Designing a minibinder against GemA

The target is the GemA protein from Spirochaetales.

Target sequence: MKNQRQKFIRLIHVAKKNIGLSDEDYRVVLEGAVGKNSCSEMNIAELEKVCKTLKRLSFRPNRLTVSDIEVGSANWEQINYIKGLWCKVARVKTDRALNSFIYRITSVRHLRFLTVGSAQKVIVALKKMEGSL

Starting binder: SMSEYEMQLILLEQALKKGGVSDDEIYKFYDASSEALKRAAALAEQDADKALAFYREFMKKLNQ

Predicted complex (target, then binder):
Amino acid sequence: MKNQRQKFIRLIHVAKKNIGLSDEDYRVVLEGAVGKNSCSEMNIAELEKVCKTLKRLSFRPNRLTVSDIEVGSANWEQINYIKGLWCKVARVKTDRALNSFIYRITSVRHLRFLTVGSAQKVIVALKKMEGSL
Amino acid sequence: SMSEYEMQLILLEQALKKGGVSDDEIYKFYDASSEALKRAAALAEQDADKALAFYREFMKKLNQ
């Protein structure tokens, strides 16, 4: 039978393309999932874990950008909620302005790197701003 | 059913193996650059020899 490693690695790269991961984000996902930065260094169990991680990411129901992929565990519901709150309260509604706001609160430089905890801090701050409208 | 890109990757794997490229080197190439991988896969659908030539030139530069 043909090498199962070959099949997993192929599927990983199909998922990478379908999700639209940059090479940088791809390596962040690999490091987060199994602590490695190349599929060539992984055993079958590690490859399967990466496949499961990417498959879960590929089932997201909206057109979230690659920056919404969790290495720090914030889920897409939190990310979407943050984006929605930002649209309600911000004068400048660009992603760049949002990331600057996030940095001031959490010292996280990009929306995509929020953890569940740091995403919650951003949500609390945005809800305070919404309540002041 | 199999996506066009998945089929292109299968064709690329076949072209590289025919050219004597080991599985480990193929996997290293896959991880090196998404742009290079997509281009090589599209070339493999057109012409296996062109895909192999592109791979060899890319890996030569990567290993410098």

Every structure and outcome here is a prediction, and none comes from measurement.

Our first step is the swap E13K. The binder's E13 forms a salt bridge with target R10 and a hydrogen bond with target Q6. The variant is predicted to bind worse, so the starting design remains the reference, our best so far. No reliable bound arrangement emerges, probably because lysine cannot replace an acid's attraction to arginine.

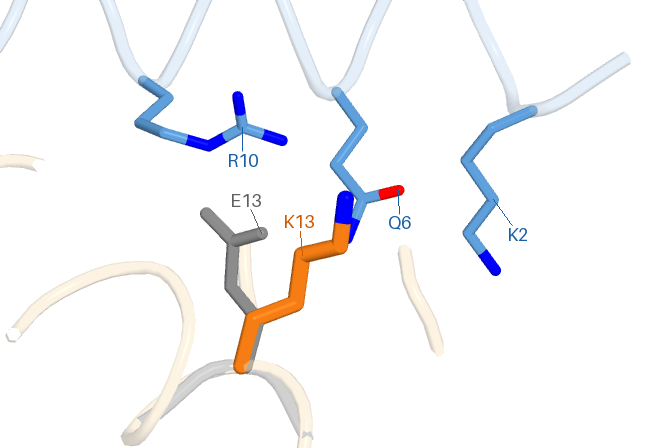
E13K overlaid on the reference pose near target K2, Q6 and R10, with the old side chain gray, the new one orange and target residues blue. Dashes in these pictures mark polar contacts in a single prediction; only those that persist from model to model count as bonds in the text.

Next comes S34G, at a serine that hydrogen-bonds to target D23 through both side chain and backbone. This swap is predicted to improve binding, and it enters the reference. Glycine keeps just the backbone bond. The hydroxyl seems dispensable, though the contacts do not explain the gain.

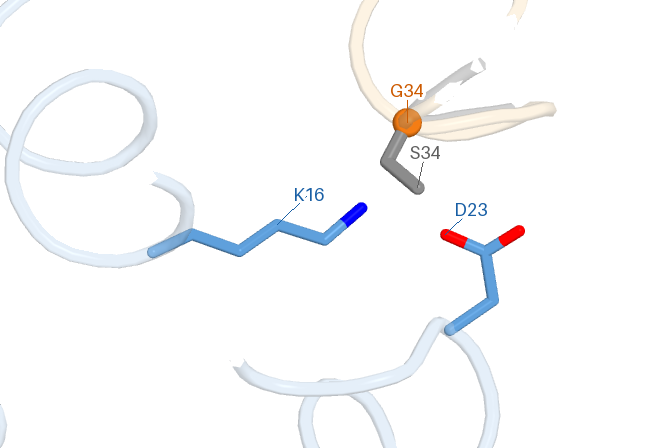
S34G beside target K16 and D23.

Now consider E13R+A32G. Binder E13 holds target Q6 and R10, while A32 only grazes target D23. The pair is predicted to impair binding severely and is dropped. Its placement is uncertain, but an arginine facing target R10 would plausibly turn attraction into repulsion. The glycine may contribute too.

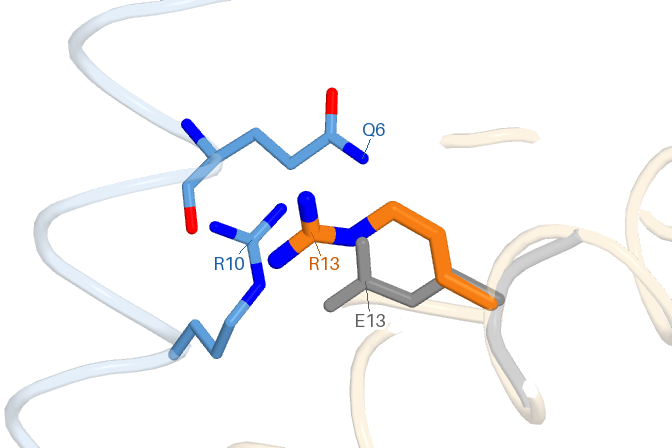
E13R overlaid on the reference pose, with target Q6 and R10.

In D23Q+Y27D, the binder's D23 hardly reaches target K2, and its Y27 rests against target Q6 and I9. Predicted binding is about the same, so the reference stands. The binder shifts, with Q23 hydrogen-bonding to target Q6 and D27 forming a salt bridge with target R5. Binder K17 loses its bond to target Q6, so gains and losses may cancel.

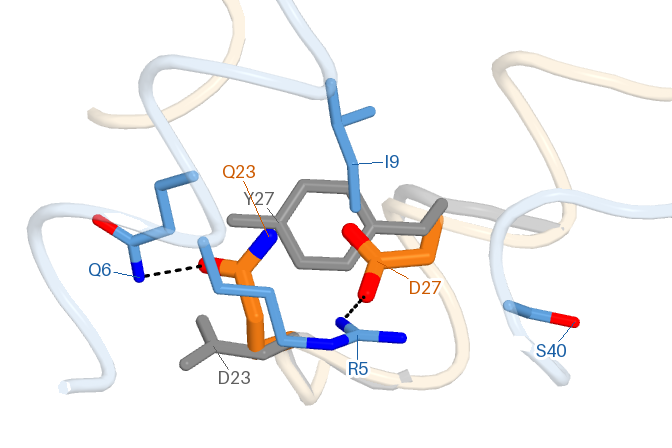
D23Q+Y27D near target R5, Q6, I9 and S40, with the old binder laid onto the new pose.

The next step, I10M+K38D, changes an isoleucine lying against target R10 and a lysine lying against target K17. This design is predicted to bind better, and both swaps are carried forward. Methionine keeps the R10 contact, and aspartate adds a salt bridge to K17. Replacing like charges with opposite ones is the likely benefit, although neither swap is tested alone.

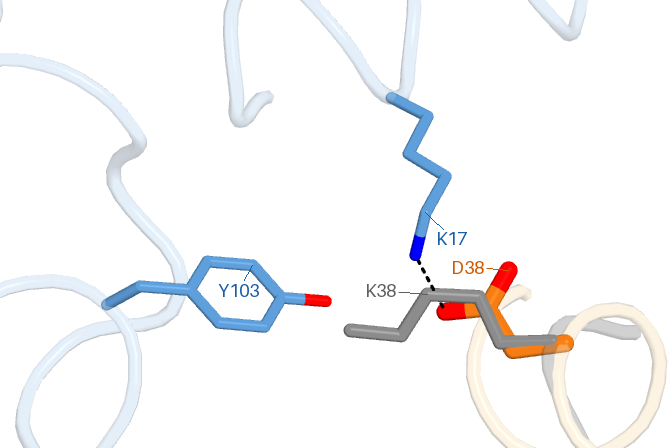
K38D with target K17 and Y103.

With M10Q+D31Y, we alter the methionine on target R10 and an aspartate that hydrogen-bonds to target H13, Y26, R27, S38 and the backbone of C39. Binding is predicted to be far worse, and no dependable pose is found. A bulky tyrosine probably cannot fit that polar network, though the glutamine may share the blame.

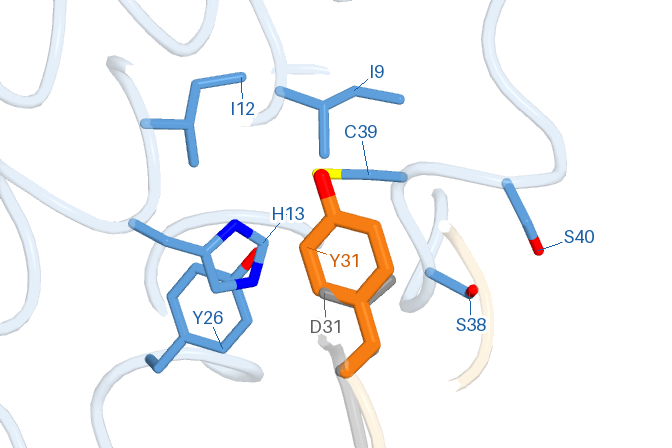
D31Y overlaid on the reference pose, near target H13, Y26, S38 and C39.

Then we have A32S+D38E. Binder A32 sits at the fringe of target D23 and R27, and D38 pairs with target K17. The swaps are predicted to leave binding essentially unchanged, and neither is kept. Serine stays peripheral, while glutamate touches K17 without the salt bridge. Perhaps a nearby negative charge is enough there.

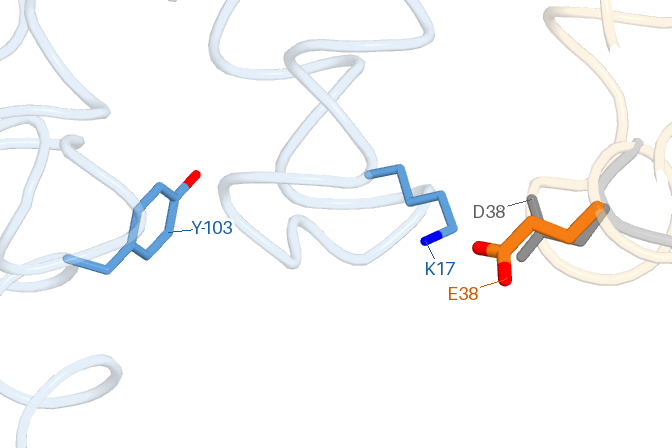
D38E with target K17 and Y103.

Y5V+E13V replaces the tyrosine lying across target V14 and K17, along with the glutamate on target Q6 and R10. The result is predicted to bind much worse. It has no trustworthy pose, but short, uncharged valines would presumably give up both the ring's broad contact and the salt bridge.

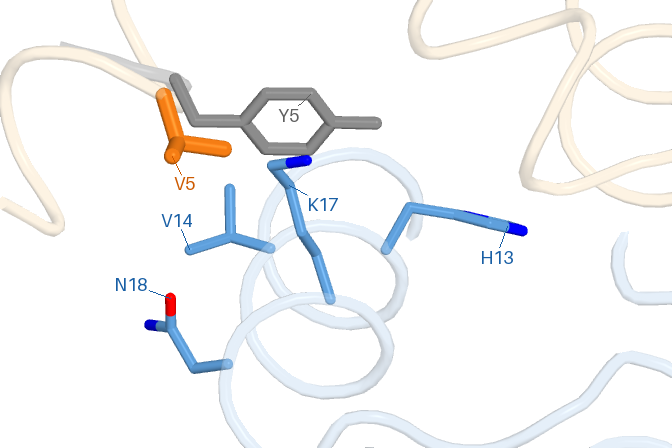
Y5V among target H13, V14, K17 and N18.

Take D23H+L37M, where binder D23 brushes target K2 and L37 leans on target H13. Together these are predicted to impair binding greatly. Methionine still meets H13, and the new histidine touches target Q6, which loses its hydrogen bond from binder K17. These modest changes do not account for so large a loss.

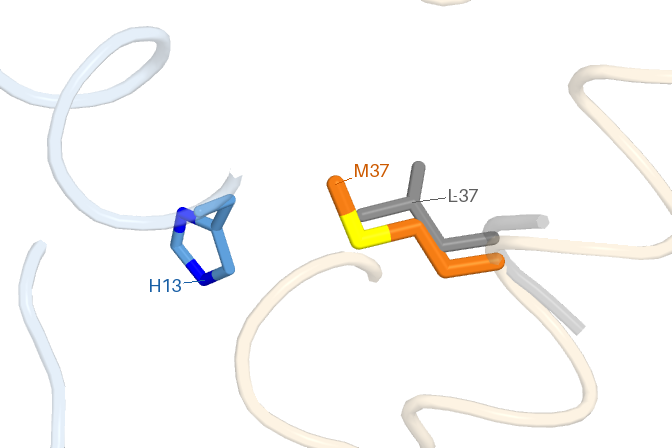
L37M beside target H13.

In Y5D+D38V, both original residues contact target K17: the tyrosine also covers target V14, and the aspartate supplies a salt bridge. The variant is predicted to bind worse. Binder D5 takes over the bridge and still touches V14, while V38 merely rests on K17. Binder E6 slips off target R10 and V14, suggesting that the first helix sits less well.

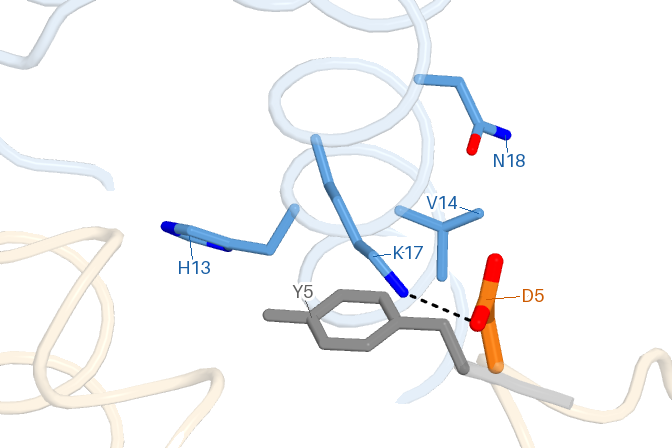
Y5D with target H13, V14, K17 and N18.

L9F+E13T involves two partners of target R10, a leucine pressed against it and the glutamate paired with its charge. This combination is predicted to impair binding. Phenylalanine reaches target R10 and H13, but threonine only skims target Q6, and binder E6 and M10 lose touch with R10. The added ring apparently cannot make up for a looser hold on that arginine.

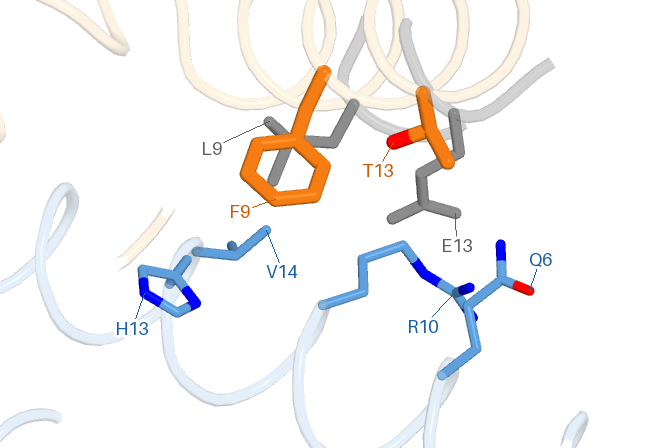
L9F+E13T facing target Q6, R10, H13 and V14.

We move to Y5Q+E13N, again changing the ring on target V14 and K17 and the acid on target Q6 and R10. Here the prediction is for worse binding. Glutamine keeps V14 and hydrogen-bonds to target N18, but leaves K17, and asparagine finds no lasting partner. The missing salt bridge to R10 is once more a likely cause.

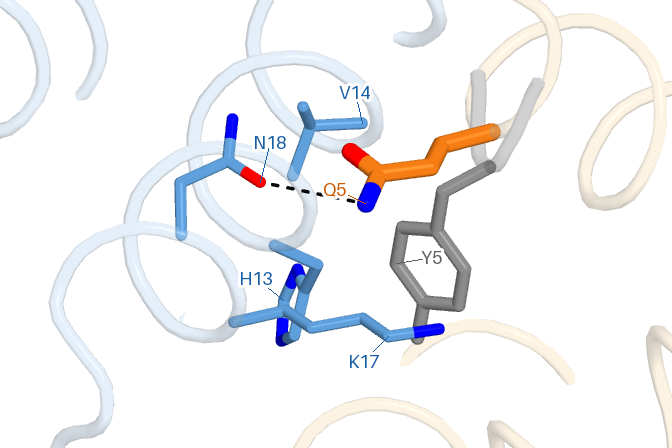
Y5Q near target H13, V14, K17 and N18.

For A32E+L37T, recall that the alanine scarcely meets target D23 and R27, while the leucine sits against target H13. The design is predicted to bind far worse. Binder E32 gains a backbone hydrogen bond with target R27, but T37 makes no steady contact, and binder Y30 loses its backbone bond with H13. Uncovering that histidine may be the main cost.

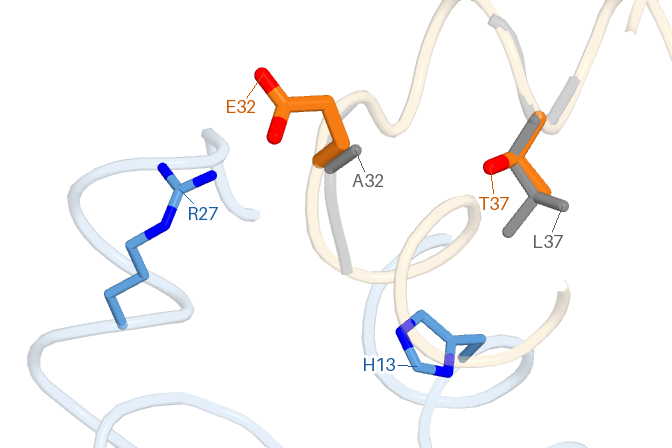
A32E+L37T with target H13 and R27.

Y5E+A32E changes the same peripheral alanine together with the tyrosine on target V14 and K17. These swaps are predicted to impair binding, and the reference stays. Binder E32 again bonds with target R27, while E5 retains only V14. Binder E6 loses its own V14 contact, so thinner coverage of this patch is a plausible reason.

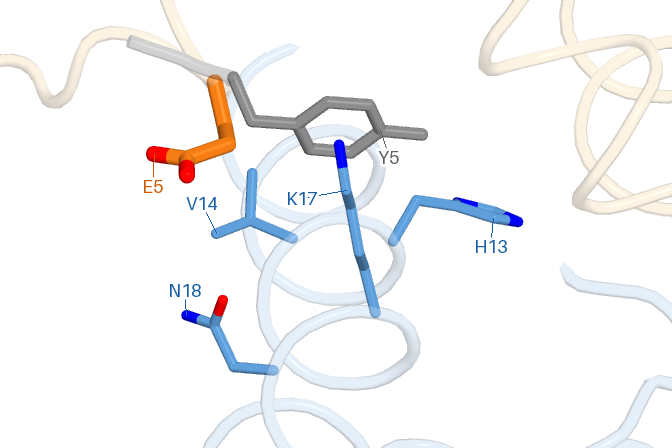
Y5E beside target H13, V14, K17 and N18.

Now take Y27D+D31E. Binder Y27 lies on target Q6, I9 and S40, and D31 hydrogen-bonds to target H13, Y26, R27, S38 and C39. The pair is predicted to improve binding and joins the reference. Binder D27 forms a salt bridge with target R5 and still touches I9. The longer E31 gives up S38, keeps the other bonds and adds a salt bridge with target R27. Since Y27D made no net difference alongside D23Q, the glutamate may matter more, but neither swap is isolated.

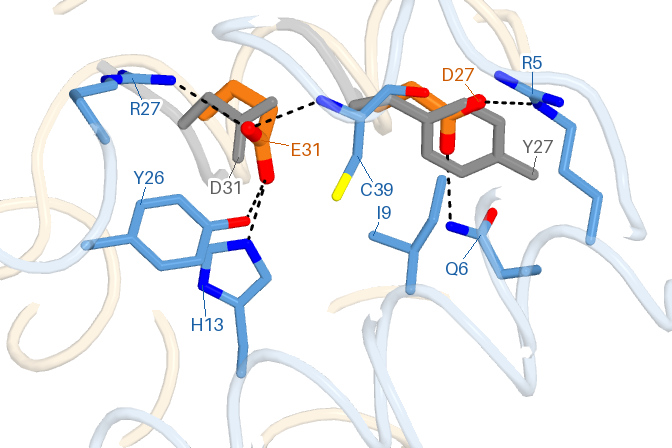
Y27D+D31E with target R5, I9, H13, Y26, R27 and C39.

E31D+D38W changes the acids paired with target R27 and K17, respectively. Much worse binding is predicted. Binder D31 recovers the bond to target S38 but loses the R27 salt bridge, and tryptophan touches K17 with no charge to offer. Losing both ion pairs probably contributes, as may the bulk of tryptophan.

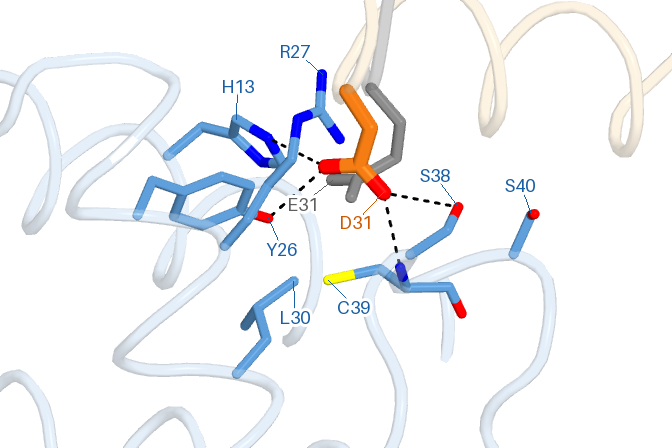
E31D among target H13, Y26, R27, S38 and C39.

The single swap E31V replaces the glutamate that links target H13, Y26, R27 and C39. It is predicted to impair binding sharply, and the binder can no longer be placed with confidence. Valine's side chain has no charge and makes no hydrogen bonds, which suggests that this polar network anchors the interface.

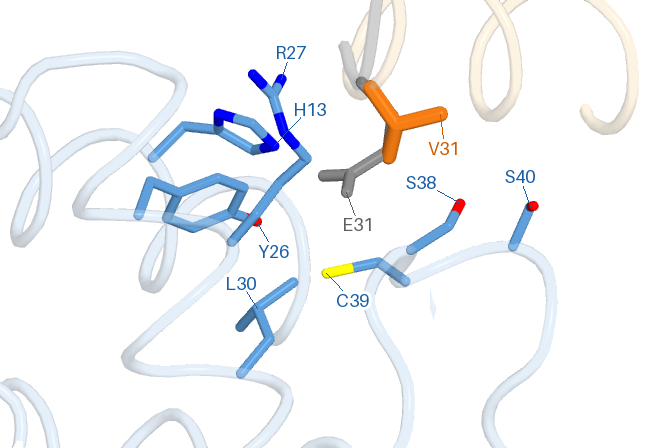
E31V overlaid on the reference pose, near target H13, Y26, R27 and C39.

The best design overall carries I10M+Y27D+D31E+S34G+K38D. It is predicted to bind far better than the start, with a confidently modelled interface.

Final binder: SMSEYEMQLMLLEQALKKGGVSDDEIDKFYEASGEALDRAAALAEQDADKALAFYREFMKKLNQ

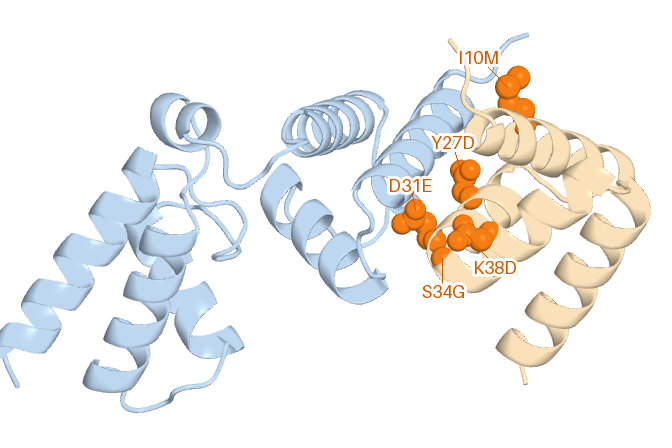
The final complex, with the target pale blue, the binder pale orange and the side chains that differ from the start as orange spheres.

So what does GemA want? The predictions favor acids placed against its basic residues: binder E13 at target R10, D27 at target R5, E31 at target R27, and aspartate or glutamate at binder position 38 near target K17. The evidence is clearest for E13 and E31, the latter also bonding to target H13, Y26 and C39.

Around those charges, they favor binder Y5 over target V14 and K17, L9 and M10 against target R10, and Y30 and L37 against target H13, though Y30 is never varied. Glycine is preferred to serine at binder position 34. The changes to avoid, on these predictions, are a neutral or positive residue at binder position 13 and a hydrophobic one at 31. With less certainty, because those swaps come in pairs, the same goes for replacing binder Y5 or L37, or putting a hydrophobic side chain at 38.